The surface that this nanobody covered on the RNA-binding protein KhpA was made of neighbouring strands and the loops leading into them, with a helix at one edge. It mixed charged side chains with glycines and exposed backbone. All structures and binding changes described here are predictions from a computational model, not observations.

Target sequence: MSDAETTDPVVDEVVEDDAAAEGGEPAANAKSVLEYLVKQVVDDPEAVSVSTSEGRRGGIQLDVRVGEGDMGRVIGKRGRIAQSIRTVVRAAAVKDDTTVDIEFVD

Starting nanobody: QVQLQESGGGLVQPGGSLRLSCAASGFTFRFYAMRWYRQAPGEEREFVAFISGKGSYANYADSVKGRFTISRDNGKNTLYLQMNSLKPEDTAVYFCVAVDVNQDESWGQGTQVTVSS

In silico complex, binder last:
């Protein structure tokens, strides 16, 4: 993020992360990162989808669906891949000014 | 270390209002989402409200929507809960909760709100 702040009163600053990012898509950055990471570990990237809803404790819930046979690849041995994905996506959510819960849905 | 201290609780009649405050220290307040929880005697803790670190997003339990408003002042490191149209069922200890990026929660000590005729 660049805060081109400086300010001459007649110069419009570009605030890429504020109004435009959030007219309608909470957690857009976190969702994009989540989709990207999941698509890298599955056999059928075109079957990957992520949906957004309101979390039970506030924040945003992201539900991930994958194609037939791919859930094991996303979870990984002892859940290690899913945990790594959660860690990265949660960090990305800070830039969205959100808190996300991630669920891998059958 | 996260320190959270709630205040503003008390006794109020049904239909009344209270404003709770939570003073935060020991961490960079604006990086943390915040929650209010409450716990009535003999019950489990119940989610009340959530606000994001910059305050751009907030949501509420259905039981308090339209009556309670969560807000924050990142310049004063303070979280607020404005409670209007209070009902006896709102009687509880209210907890301020800080949420880090891993969604680990740090809890305050709580402040008692009693709504009684």
């Amino acid at each position: 993020m660049s805060d081109a702040e400086t300010t001459d009163p007649v110069v419009d600053e570009v605030v890429e992360d504020d109004a435009a990012a959030e007219g309608g898509e909470p957690a857009a950055n976190a969702k994009s990162v989540l989709e990207y990471l999941v698509k890298q570990v599955v056999d059928d990237p075109e079957a990957v989808s992520v949906s957004t809803s309101e979390g039970r404790r506030g924040g945003i819930q992201l539900d991930v669906r994958v194609g037939e046979g791919d859930m094991g690849r996303v979870i990984g041995k002892r859940g290690r891949i899913a945990q790594s994905i959660r860690t990265v996506v949660r960090a990305a959510a800070v830039k969205d000014d959100t808190t996300v819960d991630i669920e891998f849905v059958d | 270390q996260v320190q959270l201290q709630e205040s503003g609780g008390g006794l109020v009649q049904p239909g009344g209002s209270l404003r709770l405050s939570c003073a935060a220290s020991g961490f960079t307040f604006r990086f943390y989402a915040m929650r209010w929880y409450r716990q009535a005697p003999g019950e489990e803790r119940e989610f009340v409200a959530f606000i994001s670190g910059k305050g751009s997003y907030a949501n509420y339990a259905d039981s308090v929507k339209g009556r309670f408003t969560i807000s924050r002042d990142n310049g004063k490191n303070t979280l607020y809960l404005q409670m209007n149209s209070l009902k006896p069922e709102d009687t509880a200890v209210y907890f301020c909760v800080a949420v880090d990026v891993n969604q680990d929660e740090s809890w305050g000590q709580g402040t008692q709100v009693t709504v009684s005729s």

Residues are numbered sequentially along each chain, not by an antibody scheme. The binder's CDR2 wrapped around target Asp97 and lay across Gly58 and Gly59, while CDR3 reached target Arg57, Arg90 and the stretch from Thr99 to Asp101. Each step made substitutions in the reference, the best design up to that point.

The first step was G53S in CDR2, where the backbone of Gly53 hydrogen-bonded to target Asp97. Computed binding was essentially unchanged. Serine kept that bond and added one from its hydroxyl, which perhaps only repaid the cost of leaving water. The reference stayed as it was.

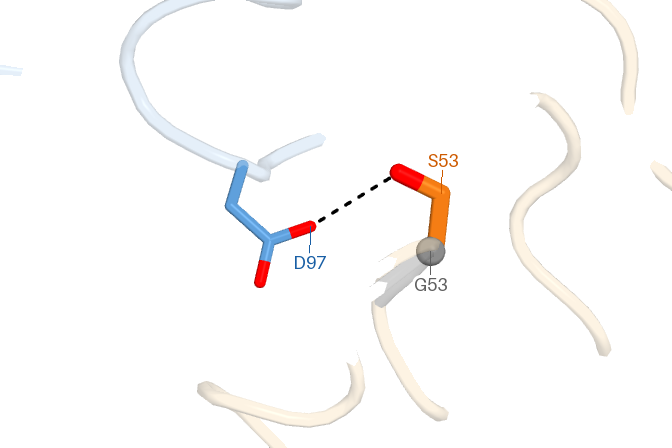
G53S beside target Asp97, with the old side chain in gray, the new one in orange and target residues in blue. These views use one predicted model apiece and draw its polar contacts as dashes; the text follows the consensus of the predictions, so the two can differ.

G55A added a methyl group to a CDR2 glycine that only grazed target Asp97. Predicted affinity held steady, and the substitution was not kept. The pose shifted, but alanine merely brushed target Asp18, Ala20 and Asp97, probably too lightly to matter.

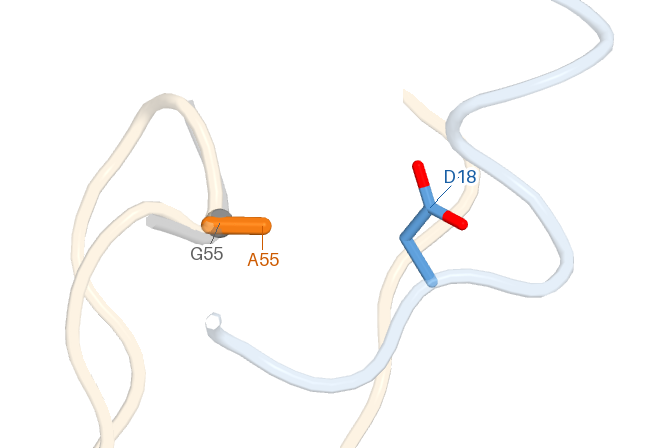
G55A near target Asp18, with the old binder laid onto the new pose.

K54N shortened a CDR2 lysine that rested against target Asp97 and hydrogen-bonded to it through the backbone. Computed binding went down, so lysine stayed. Asparagine still touched Asp97, but the backbone bond disappeared, as did the contacts of binder Ser52 with that aspartate. The long, positive side chain may have helped seat the loop.

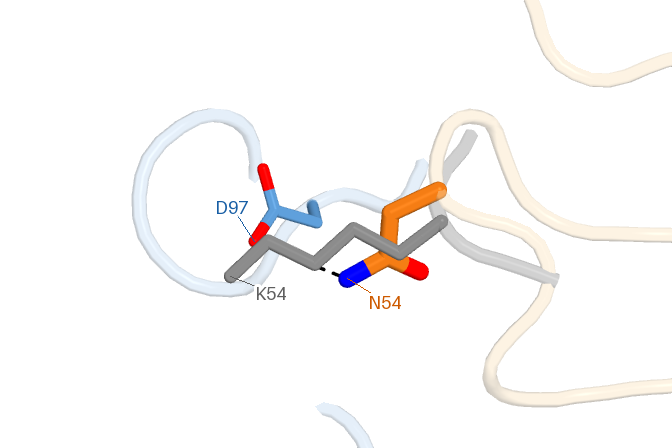
K54N next to target Asp97.

In CDR3, Q103L replaced a glutamine that lay against target Thr99 and hydrogen-bonded to Asp101 and the Val100 backbone. The predicted effect was neutral, and the reference stood. Leucine gave up those contacts and leaned on target Arg90, possibly an even trade of polar bonds for nonpolar contact.

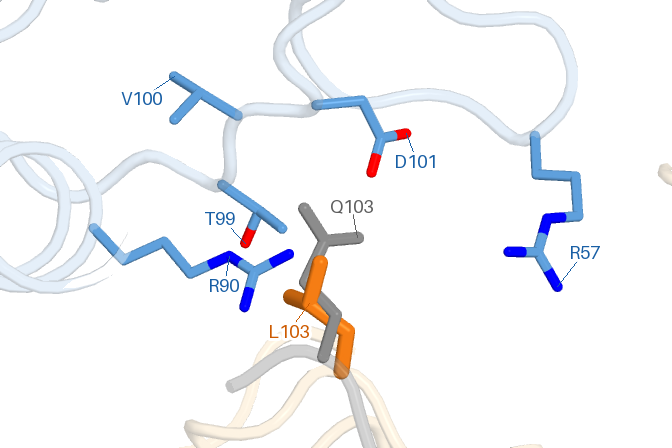
Q103L among target Arg90, Thr99, Val100 and Asp101.

K54R placed another positive residue where lysine contacted target Asp97. The variant was predicted to bind about as tightly and was set aside. Arginine preserved the Asp97 contacts and added a hydrogen bond to the backbone of target Lys95. Either long, basic side chain seemed to suit this acidic spot.

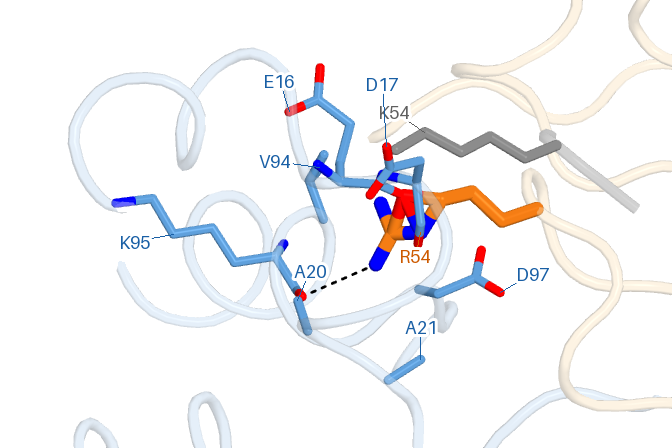
K54R with target Lys95, Asp97 and their surroundings.

The next step was S56V+N102Q. Ser56 hydrogen-bonded to target Asp97 through both side chain and backbone, while Asn102 hardly reached target Arg90. There was no clear predicted gain or loss, and neither was retained. Valine lost those bonds, glutamine only skimmed the target helix, and binder Gln103 left Thr99. New links, from binder Asn59 to the target Gly59 backbone and from binder Lys65 to target Glu54, may have compensated.

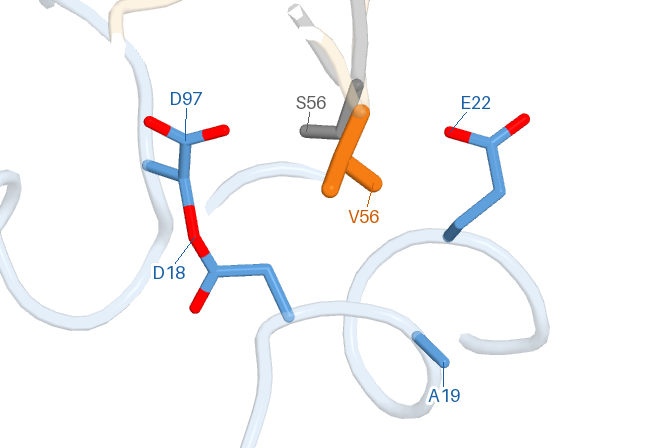
S56V near target Asp18, Ala19, Glu22 and Asp97.

R35L+F50M altered CDR1 and CDR2 together. Arg35 lay along target Arg57, despite their like charges, and hydrogen-bonded to its backbone; Phe50 covered target Gly58, Gly59 and Thr99. The pair was predicted to destabilize the complex severely and was dropped. The model could no longer place the binder reliably. Losing the backbone bond, the aromatic ring or both could have been responsible.

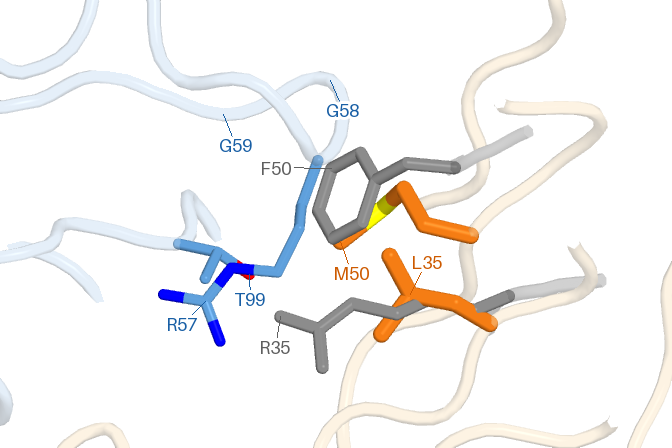
R35L+F50M with target Arg57, Gly58, Gly59 and Thr99.

G53A returned to the glycine whose backbone bonded to target Asp97. Predicted affinity increased, and this design became the reference. Alanine made the same bond and nothing more, so the contacts did not explain the gain. A methyl group may have steadied the loop without the cost of dehydrating serine's hydroxyl.

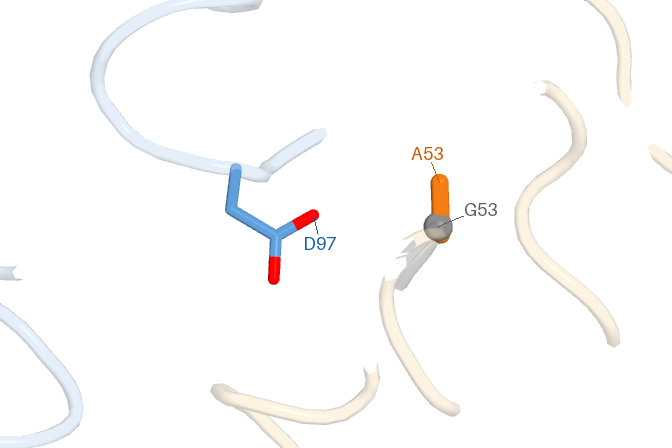
G53A beside target Asp97.

E105R reversed the charge of a CDR3 glutamate that formed a salt bridge with target Arg57. Computed binding went down sharply, and glutamate was retained. No credible binding arrangement emerged, probably because another positive charge now faced a target arginine already close to binder Arg35.

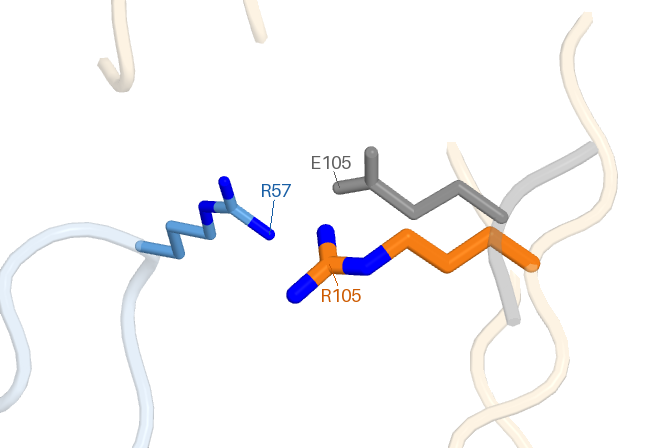
E105R opposite target Arg57.

K54P put proline in place of the lysine whose backbone bonded to target Asp97. The result was a large predicted loss, and it was discarded. The complex could not be modelled with any certainty. Proline has no amide hydrogen to donate and restricts the backbone, either of which could have disrupted this loop.

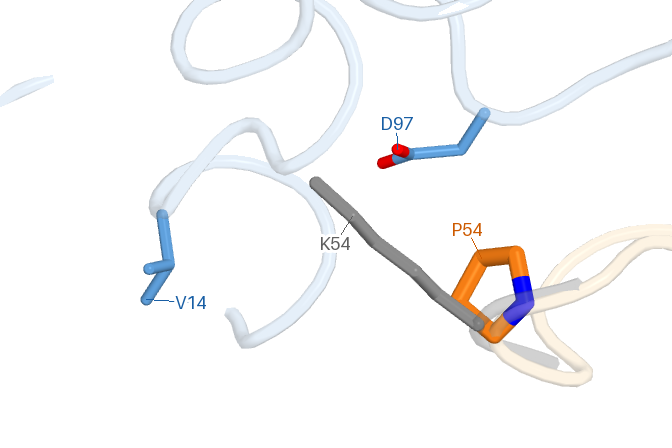
K54P with target Val14 and Asp97.

Q103L was then tried in the Ala53 background, where glutamine still contacted target Thr99, Val100 and Asp101. Predicted affinity stayed level, and glutamine remained. This time leucine settled on Thr99, and the salt bridge from binder Glu105 to target Arg57 was lost. Neither that bridge nor the glutamine's hydrogen bonds appeared indispensable.

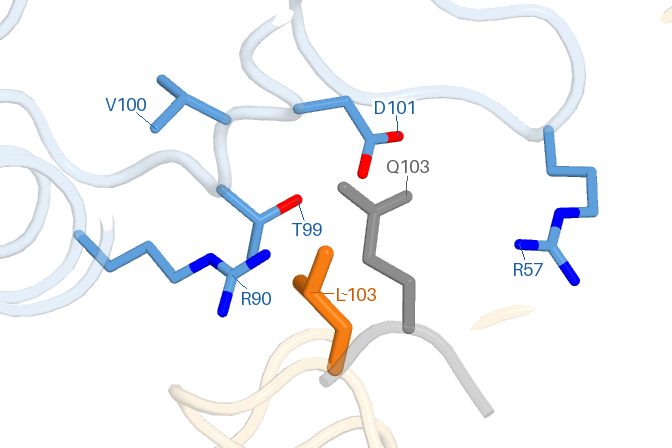
Q103L in the Ala53 background, with target Arg57, Thr99, Val100 and Asp101.

Y57R exchanged a CDR2 tyrosine that, in the reference, sat against target Pro26, Gly59 and Ile60. The variant was predicted to bind more tightly and became the reference. In a shifted pose, the new arginine kept only the Ile60 contact, and binder Gln103 moved from target Thr99 to Arg90. These contacts offered no clear explanation, though a positive charge may have suited this acidic target.

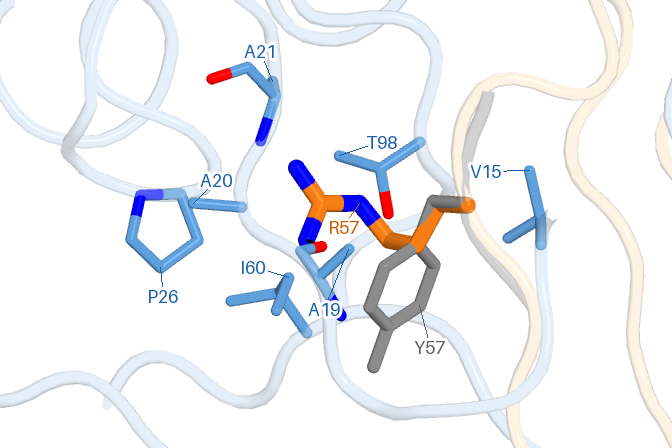
Y57R near target Pro26, Ile60 and Thr98, with the old binder laid onto the new pose.

F50M, now on its own, replaced the ring covering target Gly58, Gly59 and Thr99. Predicted affinity decreased steeply, so phenylalanine stayed. Methionine reached only Gly58, while binder Arg57 lost target Ile60 and binder Asn59 lost target Glu54. Glycines leave the backbone exposed, and a flat ring probably covered it better than a flexible chain could.

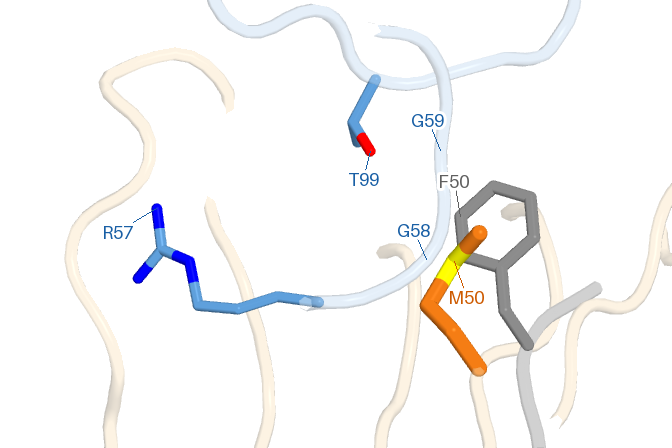
F50M over target Gly58, Gly59 and Thr99.

S52T+Q103F came next. Ser52 hydrogen-bonded to the side chain and backbone of target Asp97; Gln103 touched target Arg90 and bonded to the Val100 backbone. The pair gave a heavy predicted loss and was rejected. Threonine lost the bond to the Asp97 backbone, and phenylalanine lay across target Thr99 to Asp101. The pose shifted: binder Tyr37 gained a bond to target Arg57, but binder Phe50 left Thr99 and binder Arg57 left Ile60. Added bulk at either site may have pushed the binder out of register.

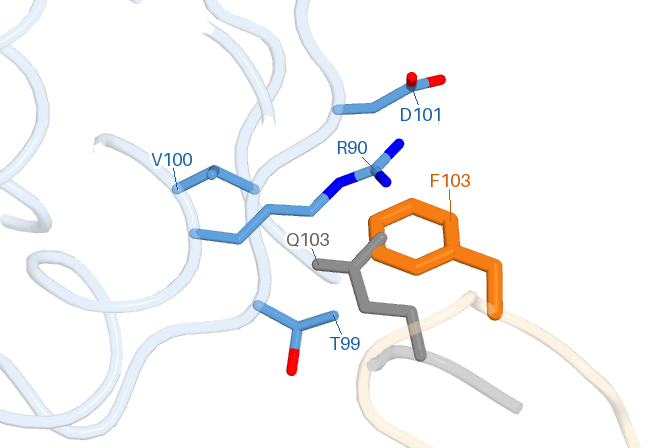
Q103F with target Arg90, Thr99, Val100 and Asp101.

F50Y+Q103N added a hydroxyl to the ring over target Gly58, Gly59 and Thr99, and shortened the glutamine contacting target Arg90 and Val100. Together they were predicted to stabilize the complex, and both entered the reference. With the pose adjusted, tyrosine kept the ring's contacts and hydrogen-bonded to the side chain and backbone of Thr99, while asparagine bonded to Asp101 and the Val100 backbone. Better polar pairing along this stretch was the likely reason, although neither substitution was tested alone.

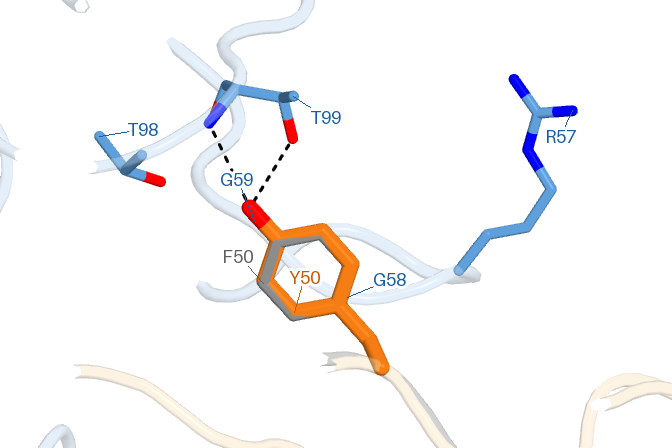
F50Y over target Gly58, Gly59 and Thr99, with the old binder laid onto the new pose.

Y50A removed the ring that covered the target glycines and the hydroxyl that bonded to Thr99. Computed binding went down by a wide margin, and tyrosine was kept. Alanine scarcely reached target Arg57 and Gly58, and binder Asn59 no longer rested on target Glu54. As with methionine, the ring's absence seemed to loosen neighbouring contacts too.

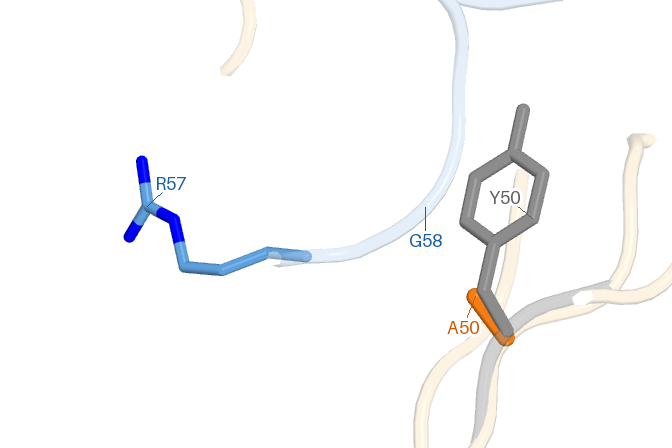
Y50A near target Arg57 and Gly58, with the old binder laid onto the new pose.

G55L+N103V introduced branched, nonpolar side chains at the glycine grazing target Asp97 and the asparagine bonded to target Val100 and Asp101. This variant was predicted to bind more weakly and was not adopted. The pose moved, and valine traded the polar bonds for contact with target Arg90. Leu55 bonded to Asp97 through its backbone and binder Arg57 to the target Asp96 backbone, but binder Ser52 and Ser56 lost hydrogen bonds to Asp97. Disruption at either site could have caused the decline.

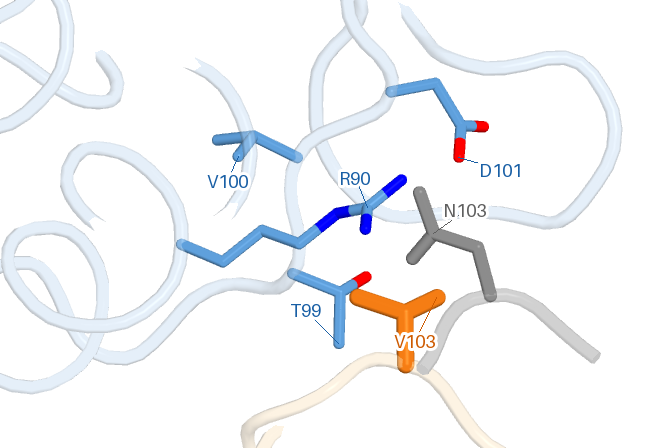
N103V among target Arg90, Thr99, Val100 and Asp101.

The best design overall carried F50Y+G53A+Y57R+Q103N. It showed a large predicted gain over the starting nanobody, with a confidently modelled interface.

Final nanobody: QVQLQESGGGLVQPGGSLRLSCAASGFTFRFYAMRWYRQAPGEEREFVAYISAKGSRANYADSVKGRFTISRDNGKNTLYLQMNSLKPEDTAVYFCVAVDVNNDESWGQGTQVTVSS

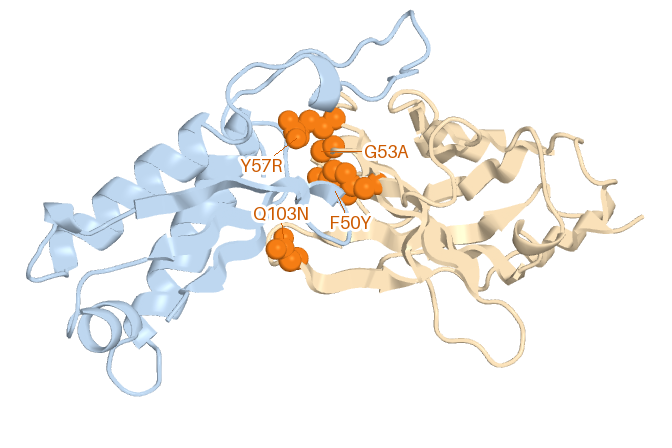
The whole final complex, with the target in pale blue, the binder in pale orange and side chains that differ from the start as orange spheres.

For this target, the predictions favored an aromatic ring at binder position 50 over target Gly58 and Gly59, with tyrosine also bonding to Thr99. Around target Asp97 they favored a CDR2 loop rich in hydrogen-bond donors: serine at 52, alanine at 53, lysine or arginine at 54, and serine at 56, though that last was replaceable in one pairing. Arginine was preferred to tyrosine at binder position 57, beside target Ile60. Target Arg57 was met by binder Arg35 at its backbone and Glu105 at its charge. Position 103 was more tolerant, with asparagine pairing well with target Val100 and Asp101 alongside Tyr50. The predictions argued against methionine or alanine at 50, proline or asparagine at 54, a positive charge at 105, and the bulkier combinations S52T+Q103F and G55L+N103V.